# Tuning a minibinder against a sulfur carrier protein

The target was the molybdopterin synthase sulfur carrier subunit from Candidatus Thorarchaeota, and the binder was a 63-residue miniprotein. All structures and binding effects here were computed, and none was measured.

Target sequence: MTPNQEAVFVRFYKRDVWNVQNGARMKVTVKFYATLRDLTGKKVPIEVDLEEGATISKLLNVLYLDLAIKEAMVEDSQKVKPNITILRNGREIKFLDGTETVLSSGDEVSIFPLVAGG

Starting binder: SSEEAEAELERLALELLRALRNNGAAYLRELAGRGEVSPALRERVRRQIVETVREFIEDQRAQ

Here is the predicted structure of the unmutated complex.
């Protein structure tokens, strides 16, 4: 590793730590569909403020502050029901990094339930 | 442009349809436990998928 590469490496690490400590913010748009939309009073879209670098998992934890949403989406205390489909900007998250998919400002997250039995 | 917007909407709707069909099939398979599904249950899920895609399209066009 050359001295110039070491200097770039050290500078990058220090900046990342500084950014985390400052807690930069970003905005993500959430759209619920079908029966989930009814639970929100048909509000579309829902804007959510997150720390920069937040994942789908972080977004979901914010959404679960609404207990009706949590009960509709979560099978156990932390597991999303298998009949829930989540898209980020039109791409299903299972083809990205799943719930660890990193979000960017201006991202649109759409959430679709399939009706269980009945 | 209007042409680009319509093409993008079509792409998004097709991606959603594919996702819901695949997840619906997997979900029905788990419920059936044998990989077979009654015609009534399959039709109910199919109808829900169509209605959900329609809702998505209407929502995107309102934007």
């Amino acid at each position: 590793m050359t001295p110039n590469q070491e200097a770039v490496f050290v500078r990058f690490y220090k900046r990342d730590v500084w950014n985390v400590q400052n807690g930069a913010r970003m905005k993500v748009t959430v759209k619920f569909y079908a029966t989930l939309r009814d639970l929100t009073g048909k509000k579309v879209p829902i804007e959510v403020d997150l720390e920069e670098g937040a994942t789908i998992s972080k977004l979901l934890n914010v959404l679960y502050l609404d207990l009706a949403i949590k009960e509709a989406m979560v099978e156990d205390s932390q597991k999303v029901k298998p009949n829930i489909t989540i898209l980020r900007n039109g791409r299903e998250i299972k083809f990205l990094d799943g719930t660890e998919t990193v979000l960017s400002s201006g991202d649109e997250v759409s959430i679709f339930p399939l009706v269980a039995g009945g | 442009s209007s042409e680009e917007a319509e093409a993008e909407l079509e792409r998004l709707a097709l991606e959603l349809l594919r996702a819901l069909r695949n997840n619906g099939a997997a979900y029905l398979r788990e419920l059936a436990g044998r990989g077979e599904v009654s015609p009534a249950l399959r039709e109910r899920v199919r109808r829900q998928i169509v209605e959900t895609v329609r809702e998505f399209i209407e929502d995107q066009r309102a934007q």

The binder laid two helices against the target. On the first, Leu16 touched the target's Leu87 and Phe112, Leu20 met Thr85, and Tyr27 rested on Asn83 and Ala116. The binder's Asn23 hydrogen-bonded to Thr85, Glu92 and Lys94. On the second helix, Gln48 held the target's Val115 backbone, Thr52 and Phe56 covered Phe112, and Glu55 and Asp59 engaged Tyr33 and Arg37.

A script chose the swaps, all in the binder. Each candidate was built on and compared with the baseline, the best design up to that point.

## Candidate 1

The swaps p.Leu16Met, p.Arg18Trp and p.Gln48Arg gave a predicted binder far worse than the baseline. No reliable pose emerged. Losing Leu16's fit against the target's Leu87 and Phe112, or Gln48's bond to the Val115 backbone, may have mattered. Arg18 had only grazed the target.

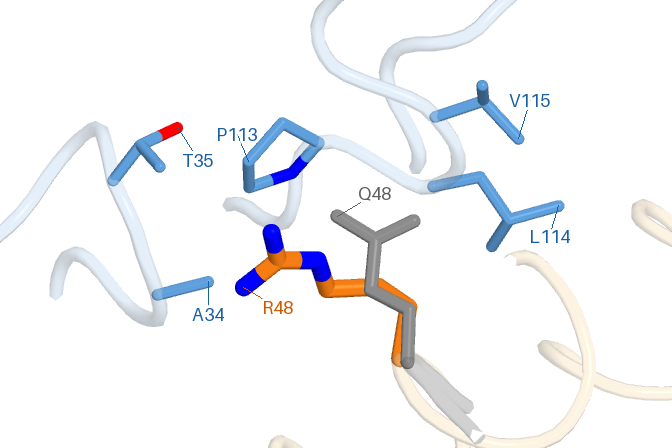
The p.Gln48Arg swap near the target's Pro113, Leu114 and Val115, with the old side chain gray, the new one orange and target residues blue. Only one of the repeated predictions is pictured each time, with dashes for its possible hydrogen bonds; some don't hold up in repeat predictions, and the text doesn't count them.

## Candidate 2

With p.Leu20Val and p.Glu55Asp, the prediction was that binding weakened sharply. Val20 still touched the target's Thr85. Asp55 kept Tyr33 but lost both the salt bridge to Arg37 and the hydrogen bond to the Ala34 backbone. Aspartate is a carbon shorter than glutamate, so the right charge probably lacked the reach.

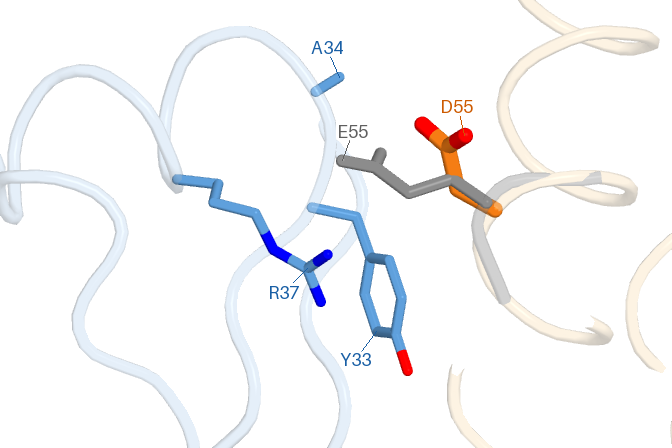
The p.Glu55Asp swap beside the target's Tyr33, Ala34 and Arg37.

## Candidate 3

Judged against the baseline, the modelled hold of p.Glu15Asn, p.Leu20Ala and p.Phe56Met was much looser. The model found no convincing placement. Alanine cut back the side chain facing the target's Thr85, and methionine replaced the flat ring against Tyr33 and Phe112 with a flexible chain.

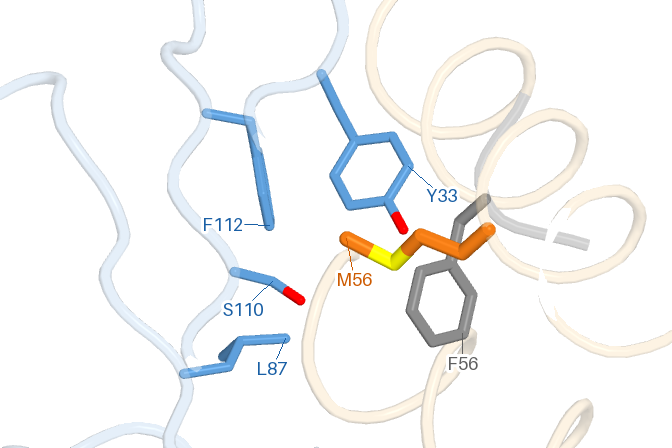
The p.Phe56Met swap near the target's Tyr33 and Phe112.

## Candidate 4

Together, p.Glu15His, p.Ala19Arg and p.Phe56Ile were predicted to be strongly affinity-reducing. Ile56 still met the target's Tyr33 and Phe112, and His15 reached Phe95, but Arg19 sat near the like-charged Lys94. The pose shifted: the binder's Leu12 and Leu31 gained contacts while Leu16 and Leu20 lost theirs. Repulsion and altered packing could both have contributed.

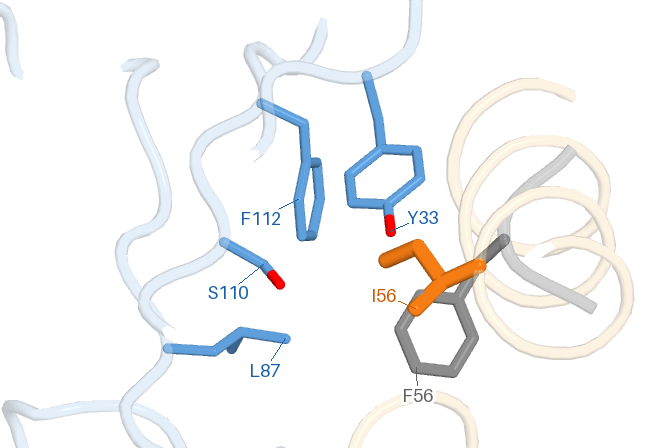
The p.Phe56Ile swap near the target's Tyr33, Leu87 and Phe112.

## Candidate 5

The computed outcome of p.Ala19Arg with p.Asp59Leu was heavily negative for binding. The pose was uncertain. Asp59 had hydrogen-bonded to the target's Tyr33 and paired with Arg37, and leucine can do neither. Arg19 may again have been unwelcome near the target's Lys94.

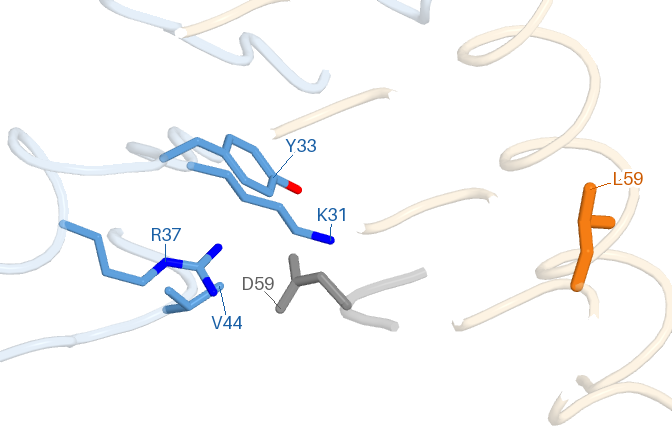
The p.Asp59Leu swap, overlaid on the earlier pose, near the target's Tyr33 and Arg37.

## Candidate 6

Next came p.Leu16Phe and p.Phe56Ala, and predicted affinity worsened greatly. No dependable complex formed in the model. Both binder positions had touched the target's Phe112, and a ring added at one evidently could not make up for a ring removed at the other.

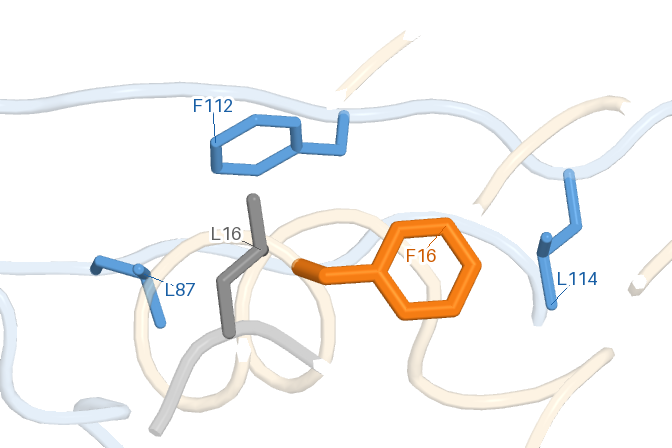
The p.Leu16Phe swap, overlaid on the earlier pose, near the target's Leu87, Phe112 and Leu114.

## Candidate 7

The pair p.Leu20Ser and p.Asp59Pro made what was probably a much worse binder, according to the prediction. Its placement was unresolved. Serine removed nonpolar surface opposite the target's Thr85, while proline gave up the charge facing Arg37 and tends to disrupt helices.

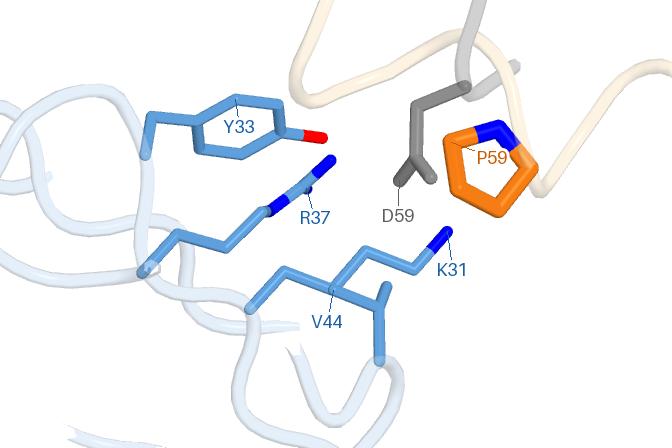
The p.Asp59Pro swap, overlaid on the earlier pose, near the target's Tyr33 and Arg37.

## Candidate 8

The model suggested that p.Glu15Gln and p.Tyr27Asn weakened binding. Position 15 remained marginal to the interface. Asn27 kept the target's Asn83 but lost Ala116, suggesting that a short polar side chain could not span what the ring had covered.

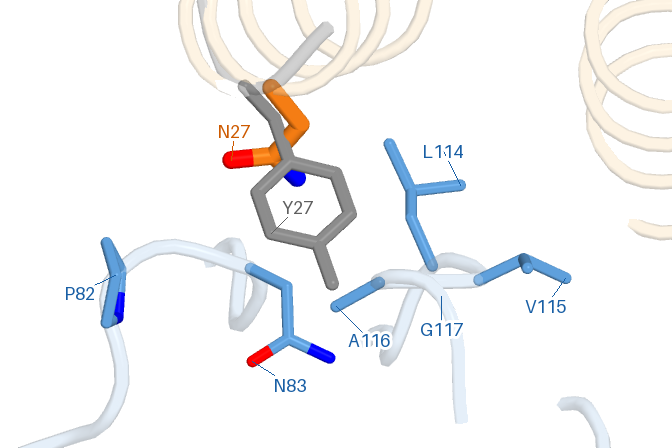
The p.Tyr27Asn swap near the target's Asn83 and Ala116.

## Candidate 9

With p.Asn23Ile and p.Gln48Arg, the predicted grip was far looser than the baseline's. No pose could be trusted. Isoleucine cannot reproduce Asn23's hydrogen bonds to the target's Thr85, Glu92 and Lys94, and arginine may have fitted poorly where Gln48 met Val115.

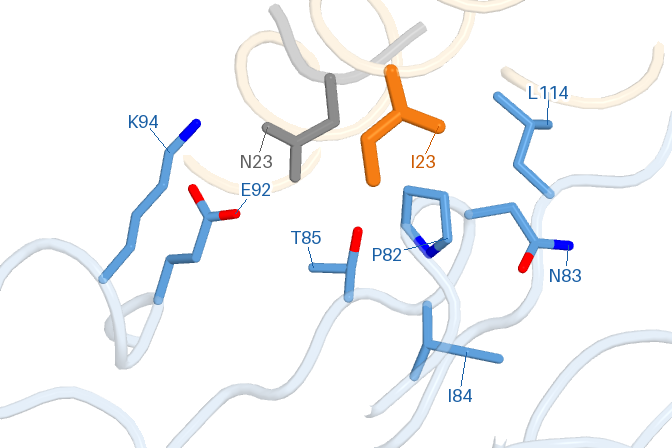
The p.Asn23Ile swap near the target's Thr85, Glu92 and Lys94.

## Candidate 10

The swaps p.Ala26Val and p.Glu30Gln were computed to be affinity-enhancing. Neither position had made steady contact before, and now Gln30 rested on the target's Pro82. The binder's Tyr27 gained Leu114, Val115 and a hydrogen bond to the Ala116 backbone, although Gln48 lost Leu114. The benefit may have come from better seating of the ring. Both swaps entered the baseline.

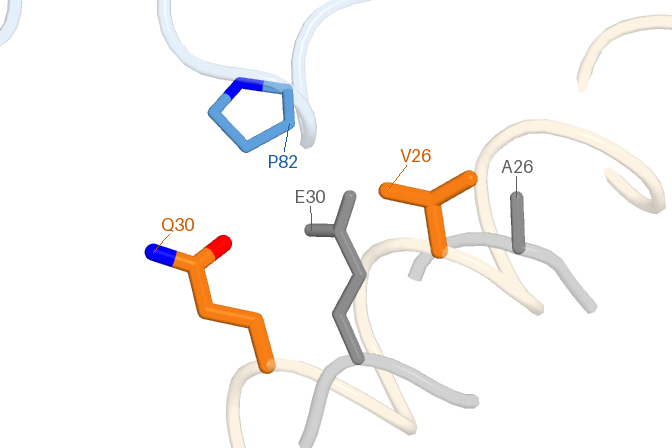
The p.Glu30Gln and p.Ala26Val swaps near the target's Pro82.

## Candidate 11

Against the new baseline, p.Leu12Trp with p.Phe56Met computed as strongly negative for binding. The model could not settle on a pose. Tryptophan put bulk where Leu12 had touched the target's Gly90, and methionine again removed the ring against Tyr33 and Phe112.

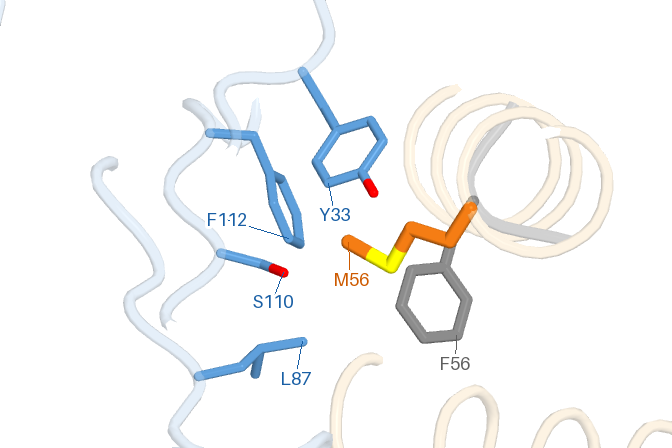
The p.Phe56Met swap near the target's Tyr33, Leu87 and Phe112.

## Candidate 12

After p.Ala19Ile and p.Asp59Tyr, expected affinity fell steeply. No clear docking position remained. Ala19 had lain against the target's Glu92, perhaps with little room to spare, and tyrosine could not replace Asp59's salt bridge to Arg37.

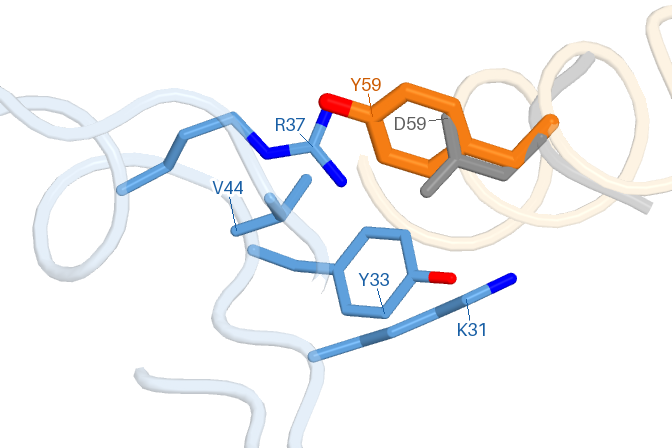
The p.Asp59Tyr swap, overlaid on the earlier pose, near the target's Tyr33 and Arg37.

## Candidate 13

Combining p.Arg44Leu, p.Thr52Gly and p.Phe56Asn yielded a far poorer predicted binder. It had no reliable pose. The swaps removed the arginine that bonded to the target's Ala116 backbone and shrank both second-helix side chains covering Phe112. Glycine may also have loosened the helix.

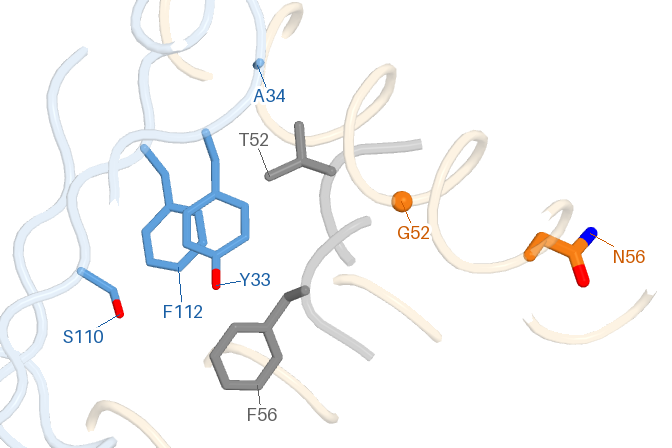
The p.Phe56Asn and p.Thr52Gly swaps, overlaid on the earlier pose, near the target's Tyr33, Ala34 and Phe112.

## Candidate 14

The expectation from the model was that p.Tyr27Ala and p.Leu31Met weakened binding severely. Ala27 only brushed the target's Asn83 and lost Leu114, Val115 and Ala116. The binder's Met31 reached Ala116 and its Arg44 bonded to the Gly118 backbone, but these gains apparently could not replace the ring.

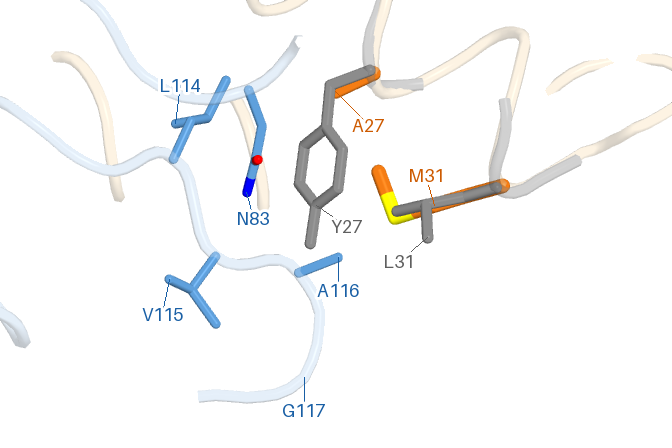
The p.Tyr27Ala and p.Leu31Met swaps near the target's Asn83, Leu114, Val115 and Ala116.

## Candidate 15

With p.Leu12Glu, p.Tyr27Phe and p.Val45Leu, the modelled hold was firmer than the baseline's. Phe27 lost tyrosine's hydrogen bond yet covered the target's Asn83, Leu114, Val115 and Ala116, suggesting that the ring mattered more than the hydroxyl. Glu12 still touched Gly90, and Leu45 stayed marginal. The binder's Arg44 gained packing on Gly118, while Leu20 left Thr85. The contacts did not single out a cause, and all three swaps were carried forward.

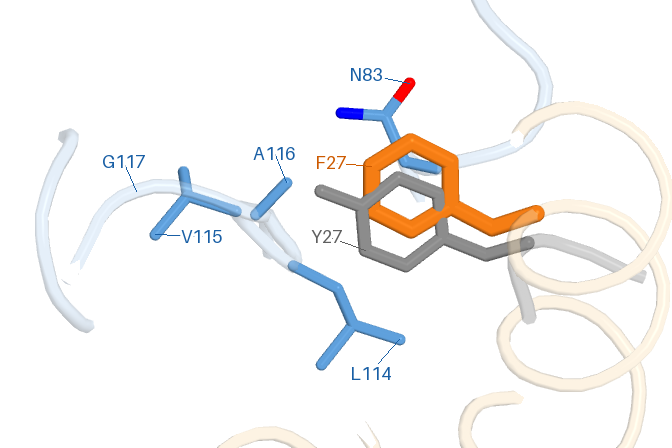
The p.Tyr27Phe swap near the target's Asn83, Leu114, Val115 and Ala116.

## Candidate 16

The pairing of p.Thr52Gln and p.Phe56Tyr was predicted to be strongly affinity-reducing. The complex was poorly defined. Both swaps enlarged side chains against the target's Phe112, and tyrosine's hydroxyl may have lacked room or a bonding partner.

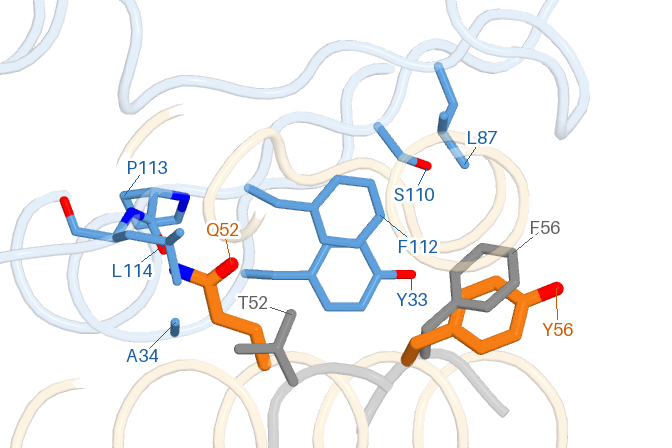
The p.Phe56Tyr and p.Thr52Gln swaps, overlaid on the earlier pose, near the target's Tyr33, Phe112 and Pro113.

## Candidate 17

For p.Leu45Val, p.Thr52Gln and p.Phe56Tyr, the computed outcome was deeply negative for binding. Again no credible pose appeared. Restoring the binder's original valine, at a position that only skimmed the target, did not rescue the pair facing Phe112.

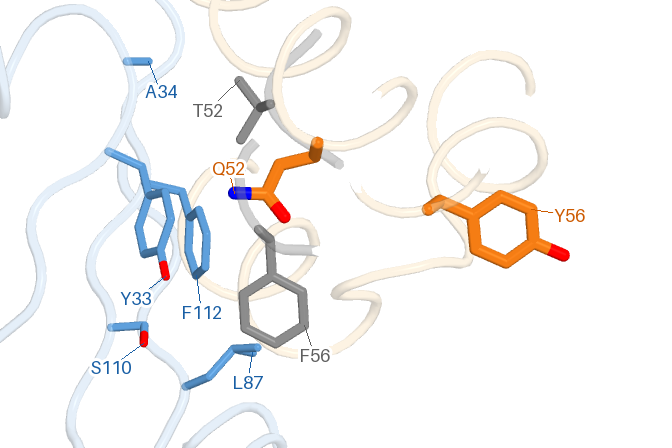
The p.Phe56Tyr and p.Thr52Gln swaps, overlaid on the earlier pose, near the target's Tyr33, Ala34 and Phe112.

## Candidate 18

With p.Glu8Arg, p.Asn22Arg and p.Thr52Gln, predicted affinity was roughly maintained. Arg8 made no steady contact, while Arg22 newly paired with the target's Glu92 and touched Phe95. Gln52 kept Phe112 and added Ala34 and Pro113, including a hydrogen bond to the latter's backbone. Glutamine's tolerance here pointed to the binder's Tyr56 as the likelier problem in the previous two candidates. The baseline stayed.

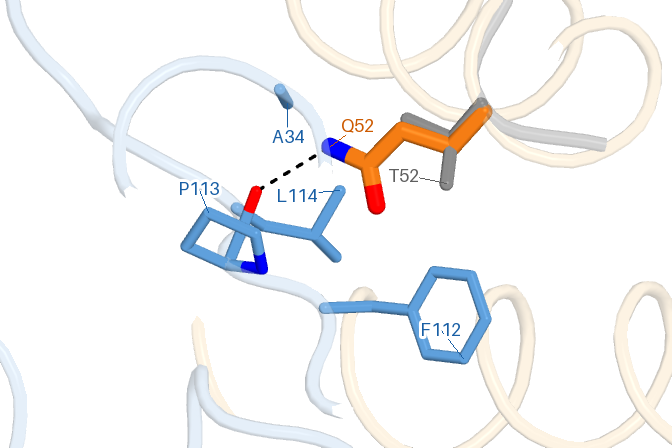
The p.Thr52Gln swap near the target's Ala34, Phe112 and Pro113.

## Candidate 19

The swaps p.Asn22Arg and p.Leu41Val were a neutral change for predicted binding. Arg22 again reached the target's Glu92 and Phe95. Val41 largely withdrew from Ala116, which the binder's Leu31 picked up. An exposed salt bridge competes with water, so this one may have added little. Neither swap was kept.

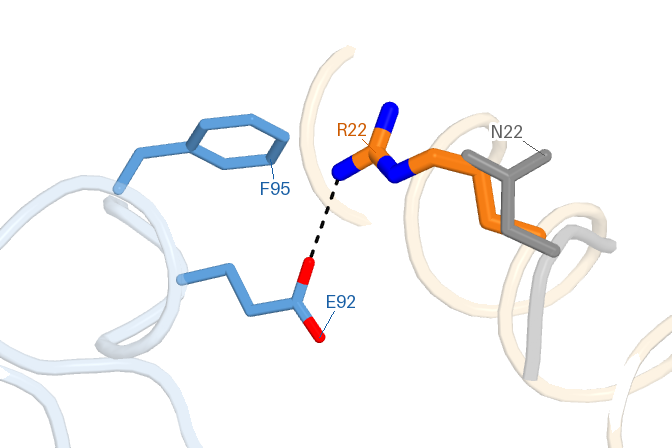
The p.Asn22Arg swap beside the target's Glu92 and Phe95.

## The final design

Candidate 15 was the best overall, with far better predicted binding than the start and a confidently modelled interface.

Final binder: SSEEAEAELEREALELLRALRNNGAVFLRQLAGRGEVSPALRERLRRQIVETVREFIEDQRAQ

It carried p.Leu12Glu, p.Ala26Val, p.Tyr27Phe, p.Glu30Gln and p.Val45Leu. In the final model, the binder's Val26 touched the target's Pro82, Gln30 hydrogen-bonded to Glu75, and Leu20 and Ile49 met Leu114.

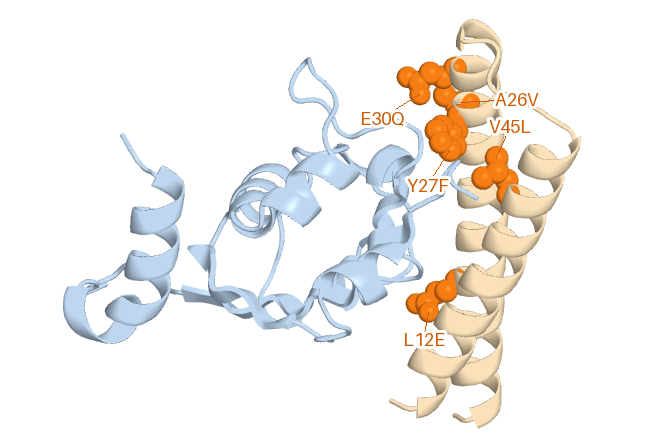
The final complex, with the target pale blue, the binder pale orange and side chains that differ from the start as orange spheres.

## What this target wants

Every candidate combined swaps, so preferences at single positions are inferences. The predictions favored a nonpolar center, with the binder's Leu16 against the target's Leu87 and Phe112, Phe56 against Tyr33 and Phe112, and leucine at position 20. They also favored an aromatic ring at binder position 27, across the target's Asn83 and Leu114 to Ala116.

Around that center, they favored polar side chains with the right reach. These were the binder's Asn23 for the target's Thr85, Glu92 and Lys94, Arg44 and Gln48 for the Ala116 and Val115 backbone, and Glu55 and Asp59 for Arg37. Binder position 52 accommodated threonine or glutamine.

The predictions argued against replacing the binder's Phe56, even with tyrosine, shrinking positions 20 or 27, enlarging Ala19, shortening Glu55 or removing Asp59's charge.